# Antibody Fv variants against a DUF104 domain-containing protein

The target was a DUF104 domain-containing protein from Candidatus Thermoplasmatota.

Target sequence: MLELRGIRKGIEVLVRNPDAPHQPARRAVVIRTYPSPSRWCVVRFESGDYAQVEEDQVTTMFEEYRKGRD

Starting Fv, with heavy and light chains each numbered sequentially: VH: EVQLVESGGGLVQPGGSLKLSCAASGFTFSSYWMNWVRQAPGKGLEWVAKINNKNRRADTYYADSVKDRFTISRDDSKNTAYLQMNNLKTEDTAVYYCAREEITETGAIDYWGQGTLVTVSS VL: QTVVTQEPSLTVSPGGTVTLTCGSSTGAIDDDWEVNWVQQKPGQAPRGLIGSTSNRVSGTPARFSGSLLGGKAALTLSGVQPEDEAEYYCLLEYNTDLVFGGGTKLTVL

In silico complex, binder last:
């Protein structure tokens, strides 16, 4: 669930397409989470466009840092 | 011009069923969440159901008063939202509005239809 | 069950300032809540005024502002006009629970 991962309004995340894992993740800010416990969130990309994304598309900066320590 | 037009209201006996439609135009329907809200005669607004936009699948949410009796759905190819109402009760008598919800920072339920009257009477 | 409470009625003179409040029985309203304000004039369909606590819908006059105030949502009208006479509903969303307040009837006289 998004809440257990600290995904909430205002945090920065990386968004990826799980069907195309070779593409670079896109930086975005979480602007809304739905429902609680949430499986979806709405993000705004640096380009200014909005998307509804699933929890498996989203990585927090903490989660990204932890991957690098493996 | 944004328009939402509800239809399918009418008179029905308790225990009956109706299906409401909300025909949308003037905006990209698939980019909005849709809500049904009802207003009993002389009363305030009551939220009924919400459906988010389809990414891979749409999620649905319901007020406790209608859960398991009502089903919200959408057909983006027809720019239409629906409310299937089963096992209707006299307390379901109301004007039913559809309303769109933005998925931006505004996050507002901004445009509403004119409503369709459902009367449940024994 | 969640009860959302608004003042039943308020009166304001044209040009005056009034604040409508919206409180929840389940707790103080903060940034984890989604707050909408909706206007309904007699015999008309509702229209949205404000979403996400403070963000005006396109076309909402600047005299309408939304905020959080003392654990409640607030709608402030500054420089009230006669056409603002209407019923105002808040809609609170928290943990998939969406509940309208009972509405505030605003009289301008």
């Amino acid at each position: 669930m998004l809440e257990l991962r600290g995904i909430r309004k205002g945090i920065e995340v990386l968004v990826r397409n799980p069907d195309a894992p070779h593409q670079p993740a896109r930086r975005a800010v979480v602007i809304r989470t739905y429902p609680s416990p949430s499986r979806w969130c709405v993000v705004r990309f640096e380009s200014g466009d909005y998307a509804q994304v699933e929890e498996d598309q989203v990585t927090t900066m903490f989660e990204e840092y932890r991957k690098g320590r493996d | 011009e944004v328009q939402l037009v509800e239809s399918g209201g009418g008179l029905v006996q308790p225990g009956g069923s109706l299906k409401l439609s909300c025909a949308a135009s003037g905006f990209t329907f698939s980019s909005y969440w849709m809500n049904w809200v009802r207003q009993a005669p002389g009363k305030g607004l009551e939220w009924v159901a919400k459906i988010n936009n389809k990414n891979r699948r749409a999620d649905t949410y319901y007020a406790d008063s209608v859960k398991d009796r009502f089903t919200i759905s959408r057909d983006d190819s027809k720019n239409t939202a629906y409310l299937q109402m089963n096992n209707l009760k006299t307390e379901d008598t109301a004007v039913y509005y559809c309303a769109r919800e933005e998925i931006t920072e505004t996050g507002a339920i901004d445009y509403w239809g004119q409503g369709t009257l459902v009367t449940v009477s024994s | 069950q969640t009860v959302v409470t608004q003042e039943p009625s308020l009166t304001v003179s044209p040009g005056g300032t009034v604040t409508l409040t919206c409180g929840s029985s389940t707790g103080a309203i903060d940034d984890d809540w989604e707050v909408n304000w909706v206007q309904q004039k007699p015999g008309q369909a509702p229209r949205g005024l404000i979403g996400s606590t403070s963000n005006r819908v396109s076309g909402t006059p600047a005299r309408f502002s939304g905020s959080l105030l003392g654990g409640k949502a607030a709608l402030t009208l500054s420089g009230v006009q006669p056409e603002d006479e209407a019923e105002y509903y808040c809609l609170l969303e928290y943990n998939t629970d969406l509940v309208f307040g009972g509405g505030t009837k605003l009289t301008v006289l």

All structures and outcomes below were predicted computationally, and none was tested by experiment.

## Round 1: heavy E102T/light D32Q

Heavy Glu102 only grazed target Arg32, and light Asp32 had no stable contact. With E102T/D32Q, the binder was predicted to grip the target about the same, so the start remained the running best. Heavy Thr102 stayed peripheral, while light Gln32 lay against target Arg8 and hydrogen-bonded to the Lys9 backbone, without evident benefit.

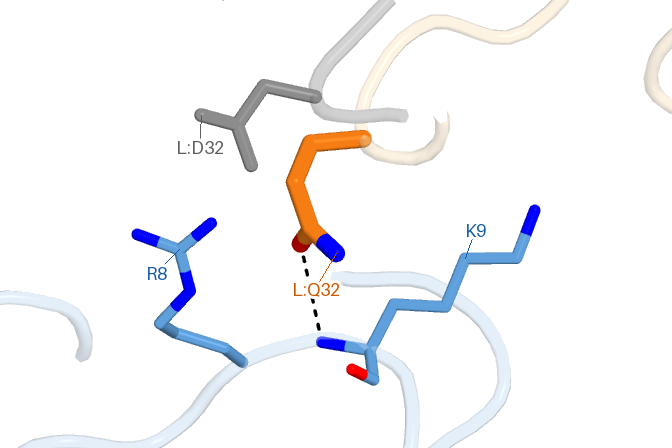
Light D32Q near target Arg8 and Lys9, with the old side chain gray, the new one orange and target residues blue. In every panel, a dashed line is a polar contact in that particular model; a bond that most other predictions lack is treated as absent in the text.

## Round 2: heavy N53R/G107S

Heavy Asn53 and Gly107 made marginal contact with target Gln52 and Arg32, respectively. The predicted verdict was an equivalent binder, and neither substitution was kept. Heavy Arg53 made a backbone hydrogen bond with target Gln52, and heavy Ser107 bonded to target Arg32. These bonds may only have repaid the cost of displacing water.

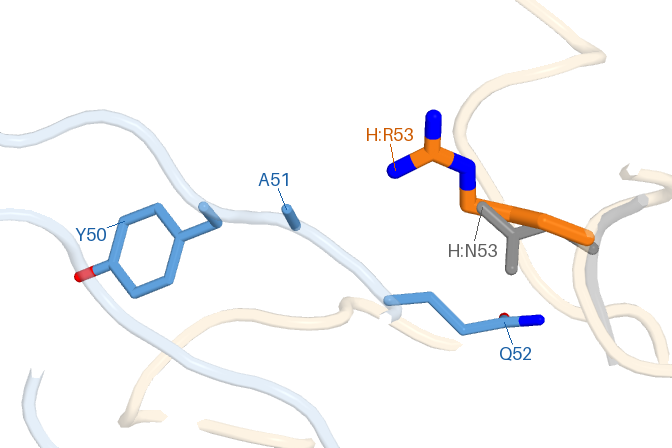
Heavy N53R near target Tyr50, Ala51 and Gln52.

## Round 3: heavy N53E/N55S

Heavy Asn53 grazed target Gln52, while heavy Asn55 rested on target Trp40 and hydrogen-bonded to the Gln52 backbone. With N53E/N55S installed, the binder was modelled as superior and became the running best.

The pose shifted: heavy Glu53 lay against target Tyr50, and heavy Ser55 scarcely reached target Gln52. Heavy Trp33 traded contact with target Arg32 for Trp40, and heavy Asn52 replaced it as hydrogen-bond partner to target Gln52. The gain may reflect this reseating and could not be assigned to either substitution alone.

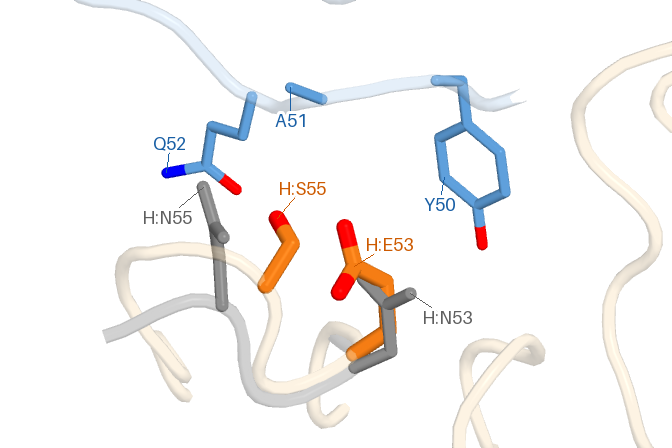
Heavy N53E/N55S near target Tyr50, Ala51 and Gln52, with the old binder laid onto the new pose.

## Round 4: heavy E102P/light N95D

Heavy Glu102 skirted target Arg32. Light Asn95 now sat against target Pro35 and hydrogen-bonded to Ser38 and the backbones of Pro35 and Ser36. The variant was predicted to grip far worse and was dropped.

Heavy Pro102 remained peripheral, and light Asp95 only brushed the target loop. Aspartate lacks the amide that donates hydrogen bonds to backbone carbonyls, a plausible cause, although proline may also have strained heavy CDR3.

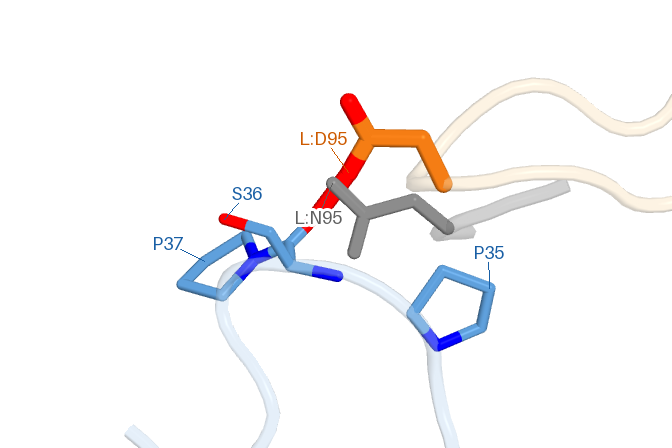
Light N95D near target Pro35, Ser36 and Pro37, with the old binder laid onto the new pose.

## Round 5: heavy I103E/light E93D

Heavy Ile103 rested on target Tyr50. Light Glu93 formed a salt bridge with target Arg32 and both packed against and hydrogen-bonded to Tyr34. The computed verdict was a severely impaired binder, and the running best stood. No reliable pose emerged, so contacts could not explain the loss. A charge in a hydrophobic patch and an acid too short to reach its partners were both possible causes.

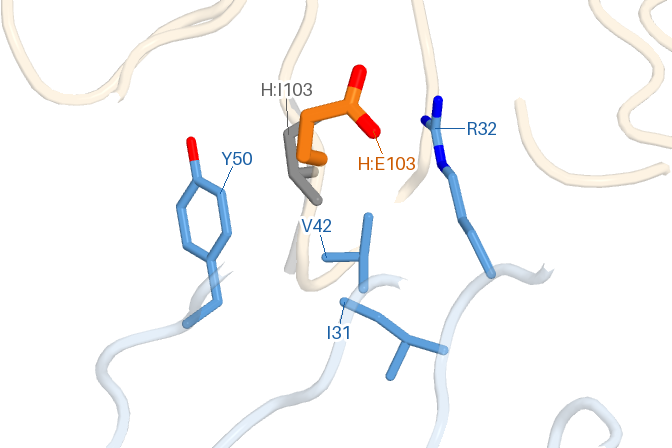
Heavy I103E near target Ile31, Arg32, Val42 and Tyr50, with the variant laid onto the earlier pose.

## Round 6: heavy N52T/light S52F

Heavy Asn52 hydrogen-bonded to target Gln52, and light Ser52 grazed target Lys9. With both substitutions installed, the binder was predicted to be far inferior and was discarded. It could not be placed on the target with confidence, leaving a lost hydrogen bond or crowding by phenylalanine as conjectures.

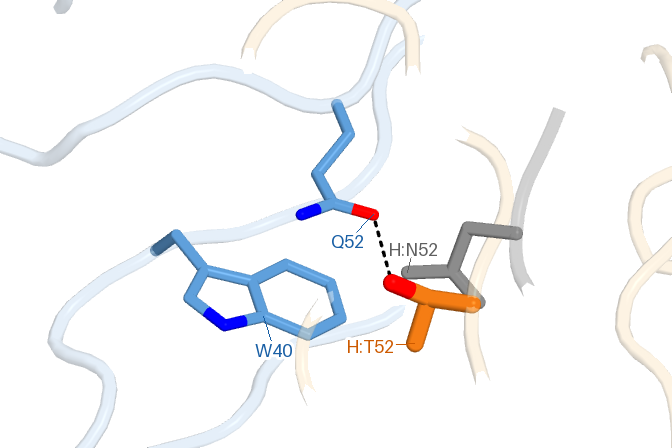
Heavy N52T near target Trp40 and Gln52.

## Round 7: light D32Y

Light Asp32 made only glancing contact with target Thr33. With D32Y, the binder was predicted to grip better and became the running best.

Light Tyr32 packed against target Glu3, Arg8 and Thr33 and hydrogen-bonded to the Ile7 backbone. Light Asp31 gained a salt bridge with target Arg8, although heavy Arg57 lost one with target Glu54. The ring probably covered surface that aspartate could not reach, with its hydroxyl providing a polar anchor.

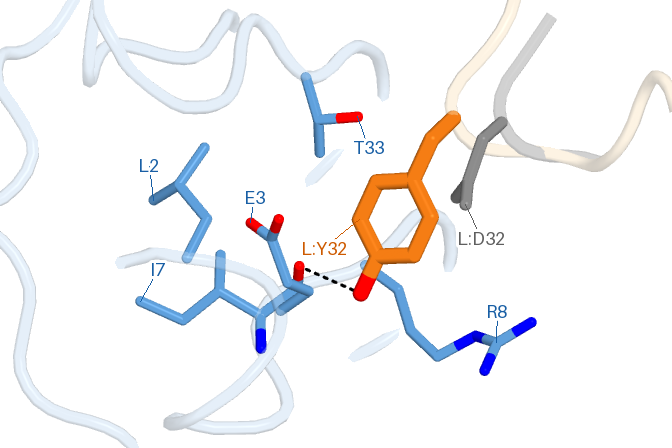
Light D32Y near target Glu3, Ile7, Arg8 and Thr33.

## Round 8: heavy E53T

In the running best, heavy Glu53 only brushed target Gln52. The predicted verdict on E53T was an equivalent binder, and it was not adopted. Heavy Thr53 hydrogen-bonded to target Gln52, while heavy Ile103 replaced heavy Trp33 against target Val42, so gains and losses may have cancelled.

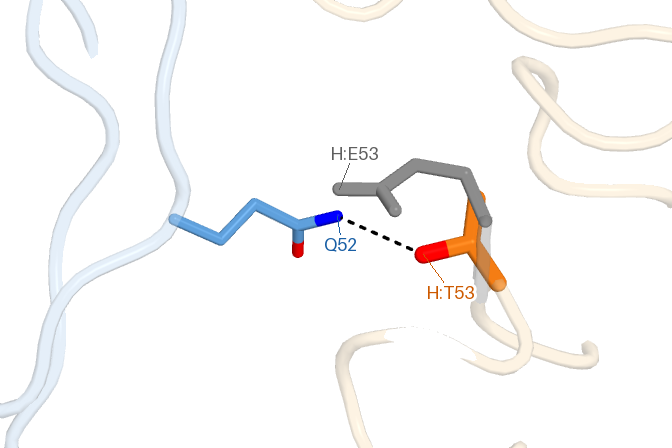
Heavy E53T beside target Gln52.

## Round 9: heavy A58Y/E101Q

Heavy Ala58 had no stable contact, and heavy Glu101 formed a salt bridge with target Arg32. With A58Y/E101Q installed, the binder was modelled as equivalent, leaving the running best unchanged.

Heavy Tyr58 found no steady partner, and heavy Gln101 lost the bridge. However, heavy Lys50 no longer sat near the like-charged target Arg32. That relief, or an indirect effect of the tyrosine, may have offset the loss.

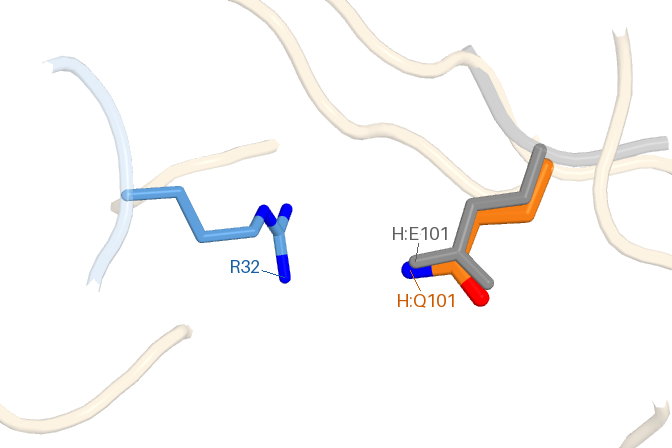
Heavy E101Q beside target Arg32.

## Round 10: heavy E53T/A58Y

Heavy Glu53 grazed target Gln52, and heavy Ala58 lacked a steady partner. With E53T/A58Y, the binder was predicted to grip better and became the running best.

Heavy Thr53 and Trp33 both hydrogen-bonded to target Gln52, and heavy Ile103 joined heavy Trp33 on target Val42. Because E53T alone had been neutral, heavy Tyr58 apparently contributed in this combination. It made no stable target contact, so its effect was presumably indirect, perhaps through loop shape.

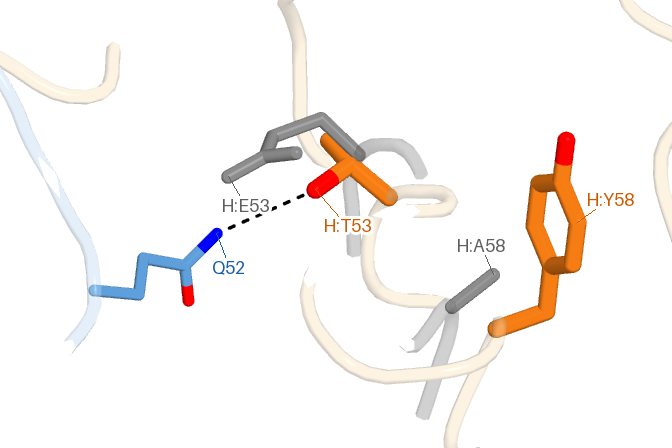
Heavy E53T/A58Y with target Gln52.

## Round 11: light Y32D/N95D

Light Tyr32 engaged target Glu3, Ile7, Arg8 and Thr33, while light Asn95 hydrogen-bonded to target Pro35, Ser36 and Ser38. The computed verdict was an impaired binder, which was not kept.

Light Asp32 took over the target Arg8 salt bridge from light Asp31 but lay near the like-charged target Glu3. Light Asp95 retained only the bond to target Ser38. Repulsion, lost ring packing and missing backbone bonds could each have contributed.

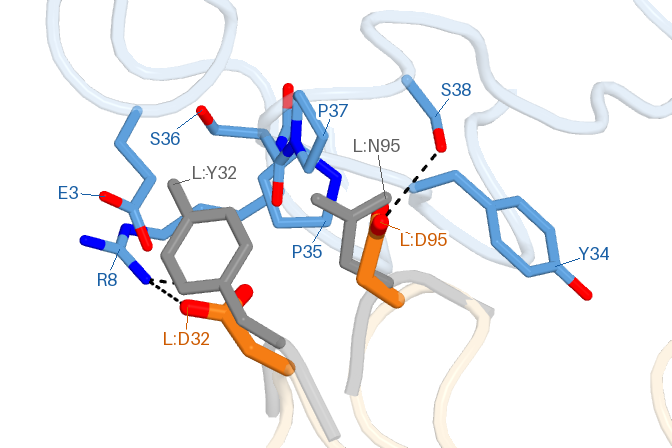
Light Y32D/N95D near target Glu3, Arg8 and Tyr34 through Ser38.

## Round 12: light Y32D/E93Q

Light Tyr32 covered the patch around target Arg8, and light Glu93 held target Arg32 and Tyr34. With Y32D/E93Q installed, the binder was predicted to be far inferior and was dropped.

Light Asp32 had no stable contact, and light Gln93 only skimmed target Arg32 and Tyr34. Light Tyr94 and Thr96 also lost their packing. The larger drop than in round 11, which shared Y32D, suggested that the charge of light Glu93 mattered.

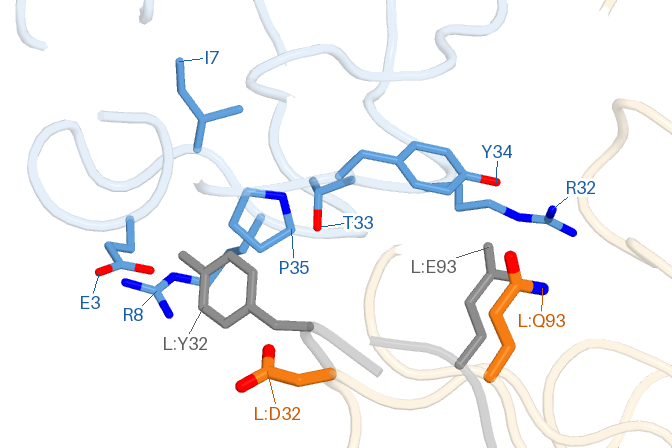
Light Y32D/E93Q near target Glu3, Arg8, Arg32 and Tyr34.

## Round 13: heavy N52R/light Y32L

Heavy Asn52 hydrogen-bonded to target Gln52, and light Tyr32 added a bond to the target Ile7 backbone to its ring packing. The variant was predicted to grip far worse, and the running best stood.

Heavy Arg52 rested on target Trp40 without the former hydrogen bond, while light Leu32 merely brushed target Arg8, Thr33 and Pro35. Arginine may have been too long for its site, and leucine offered neither a flat ring nor a hydroxyl.

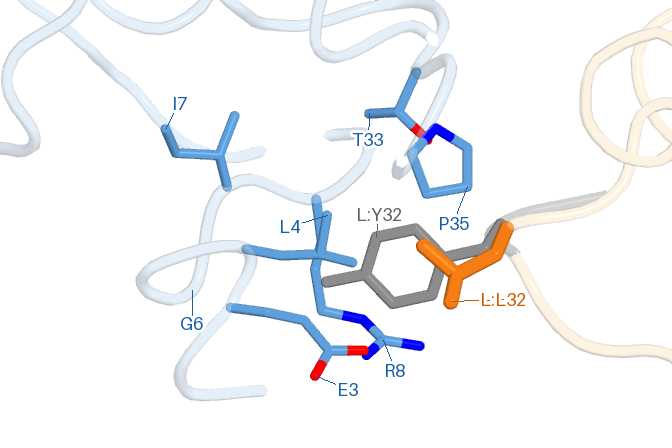
Light Y32L near target Glu3, Ile7, Arg8, Thr33 and Pro35.

## Round 14: light Y32L/E34S

Light Tyr32 lay on target Glu3, Arg8 and Thr33, and light Glu34 formed salt bridges with target Lys9 and Arg32. The predicted verdict was an impaired binder, and both substitutions were rejected. Light Leu32 and Ser34 only grazed target Thr33 and Arg32, respectively, and light CDR3 lost packing against target Tyr34 and Pro35. Losing the ring, the acid or both probably loosened the light chain's hold.

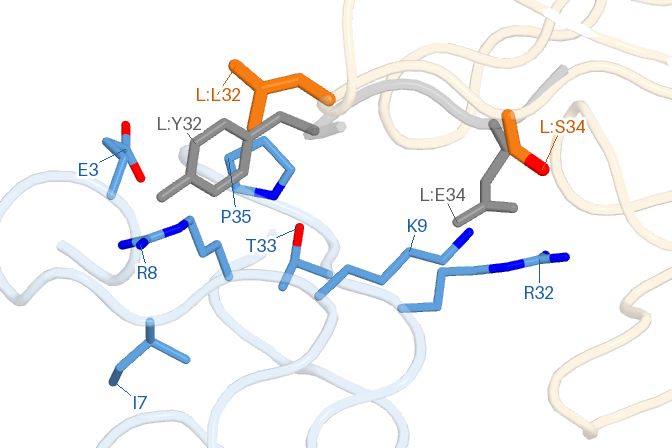
Light Y32L/E34S near target Arg8, Lys9, Arg32 and Thr33.

## Round 15: heavy R56Y/E101R

Heavy Arg56 lay against target Trp40 and Gln52 and paired with Glu54, while heavy Glu101 paired with target Arg32. With R56Y/E101R installed, the binder was modelled as far inferior and was discarded. No dependable pose was available to explain this. Removing both charge pairs and placing a positive residue near target Arg32 were plausible causes.

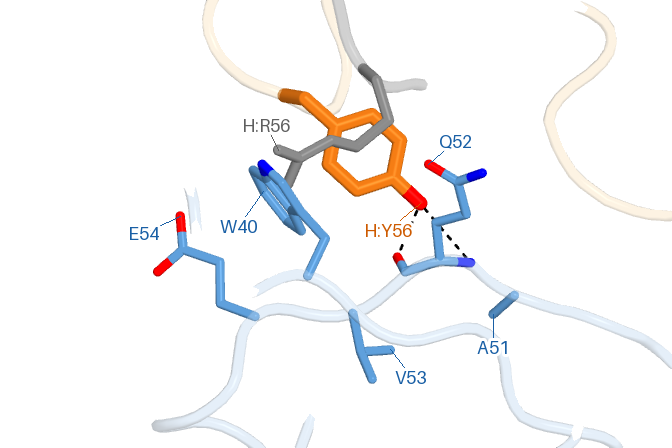
Heavy R56Y near target Trp40, Gln52 and Glu54.

## Heavy N53T/N55S/A58Y with light D32Y

The round 10 design was the overall best. It was predicted to bind far better than the start, with a confidently modelled interface.

Final sequence: VH: EVQLVESGGGLVQPGGSLKLSCAASGFTFSSYWMNWVRQAPGKGLEWVAKINTKSRRYDTYYADSVKDRFTISRDDSKNTAYLQMNNLKTEDTAVYYCAREEITETGAIDYWGQGTLVTVSS VL: QTVVTQEPSLTVSPGGTVTLTCGSSTGAIDDYWEVNWVQQKPGQAPRGLIGSTSNRVSGTPARFSGSLLGGKAALTLSGVQPEDEAEYYCLLEYNTDLVFGGGTKLTVL

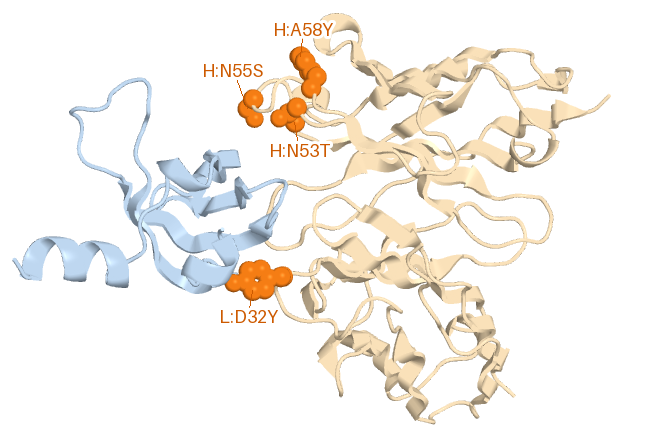
The final complex, with the target pale blue, the binder pale orange and side chains that differ from the start as orange spheres.

The predictions favored acids around target Arg32, at light 34, light 93 and heavy 101, although glutamine was tolerated at heavy 101 alongside A58Y. They favored tyrosine at light 32 for packing and backbone bonding, and asparagine at light 95 for the target loop from Pro35 to Ser38.

On the heavy chain, the favored arrangement had Trp33 spanning target Tyr34, Trp40 and Val42, and compact polar residues at heavy 52 and 53 bonding to target Gln52, accompanied by heavy Ser55 and Tyr58. Hydrophobic heavy Ile103 covered target Val42, while heavy Arg56 and Glu105 paired with target Glu54 and Arg44.

The predictions disfavored aspartate or leucine at light 32, aspartate at light 95, and shortening or neutralizing the light-chain acids facing target Arg32. They also disfavored heavy N52T, N52R, R56Y, E101R, E102P and I103E, and light S52F. Most of these warnings came from paired substitutions, so individual blame remained uncertain.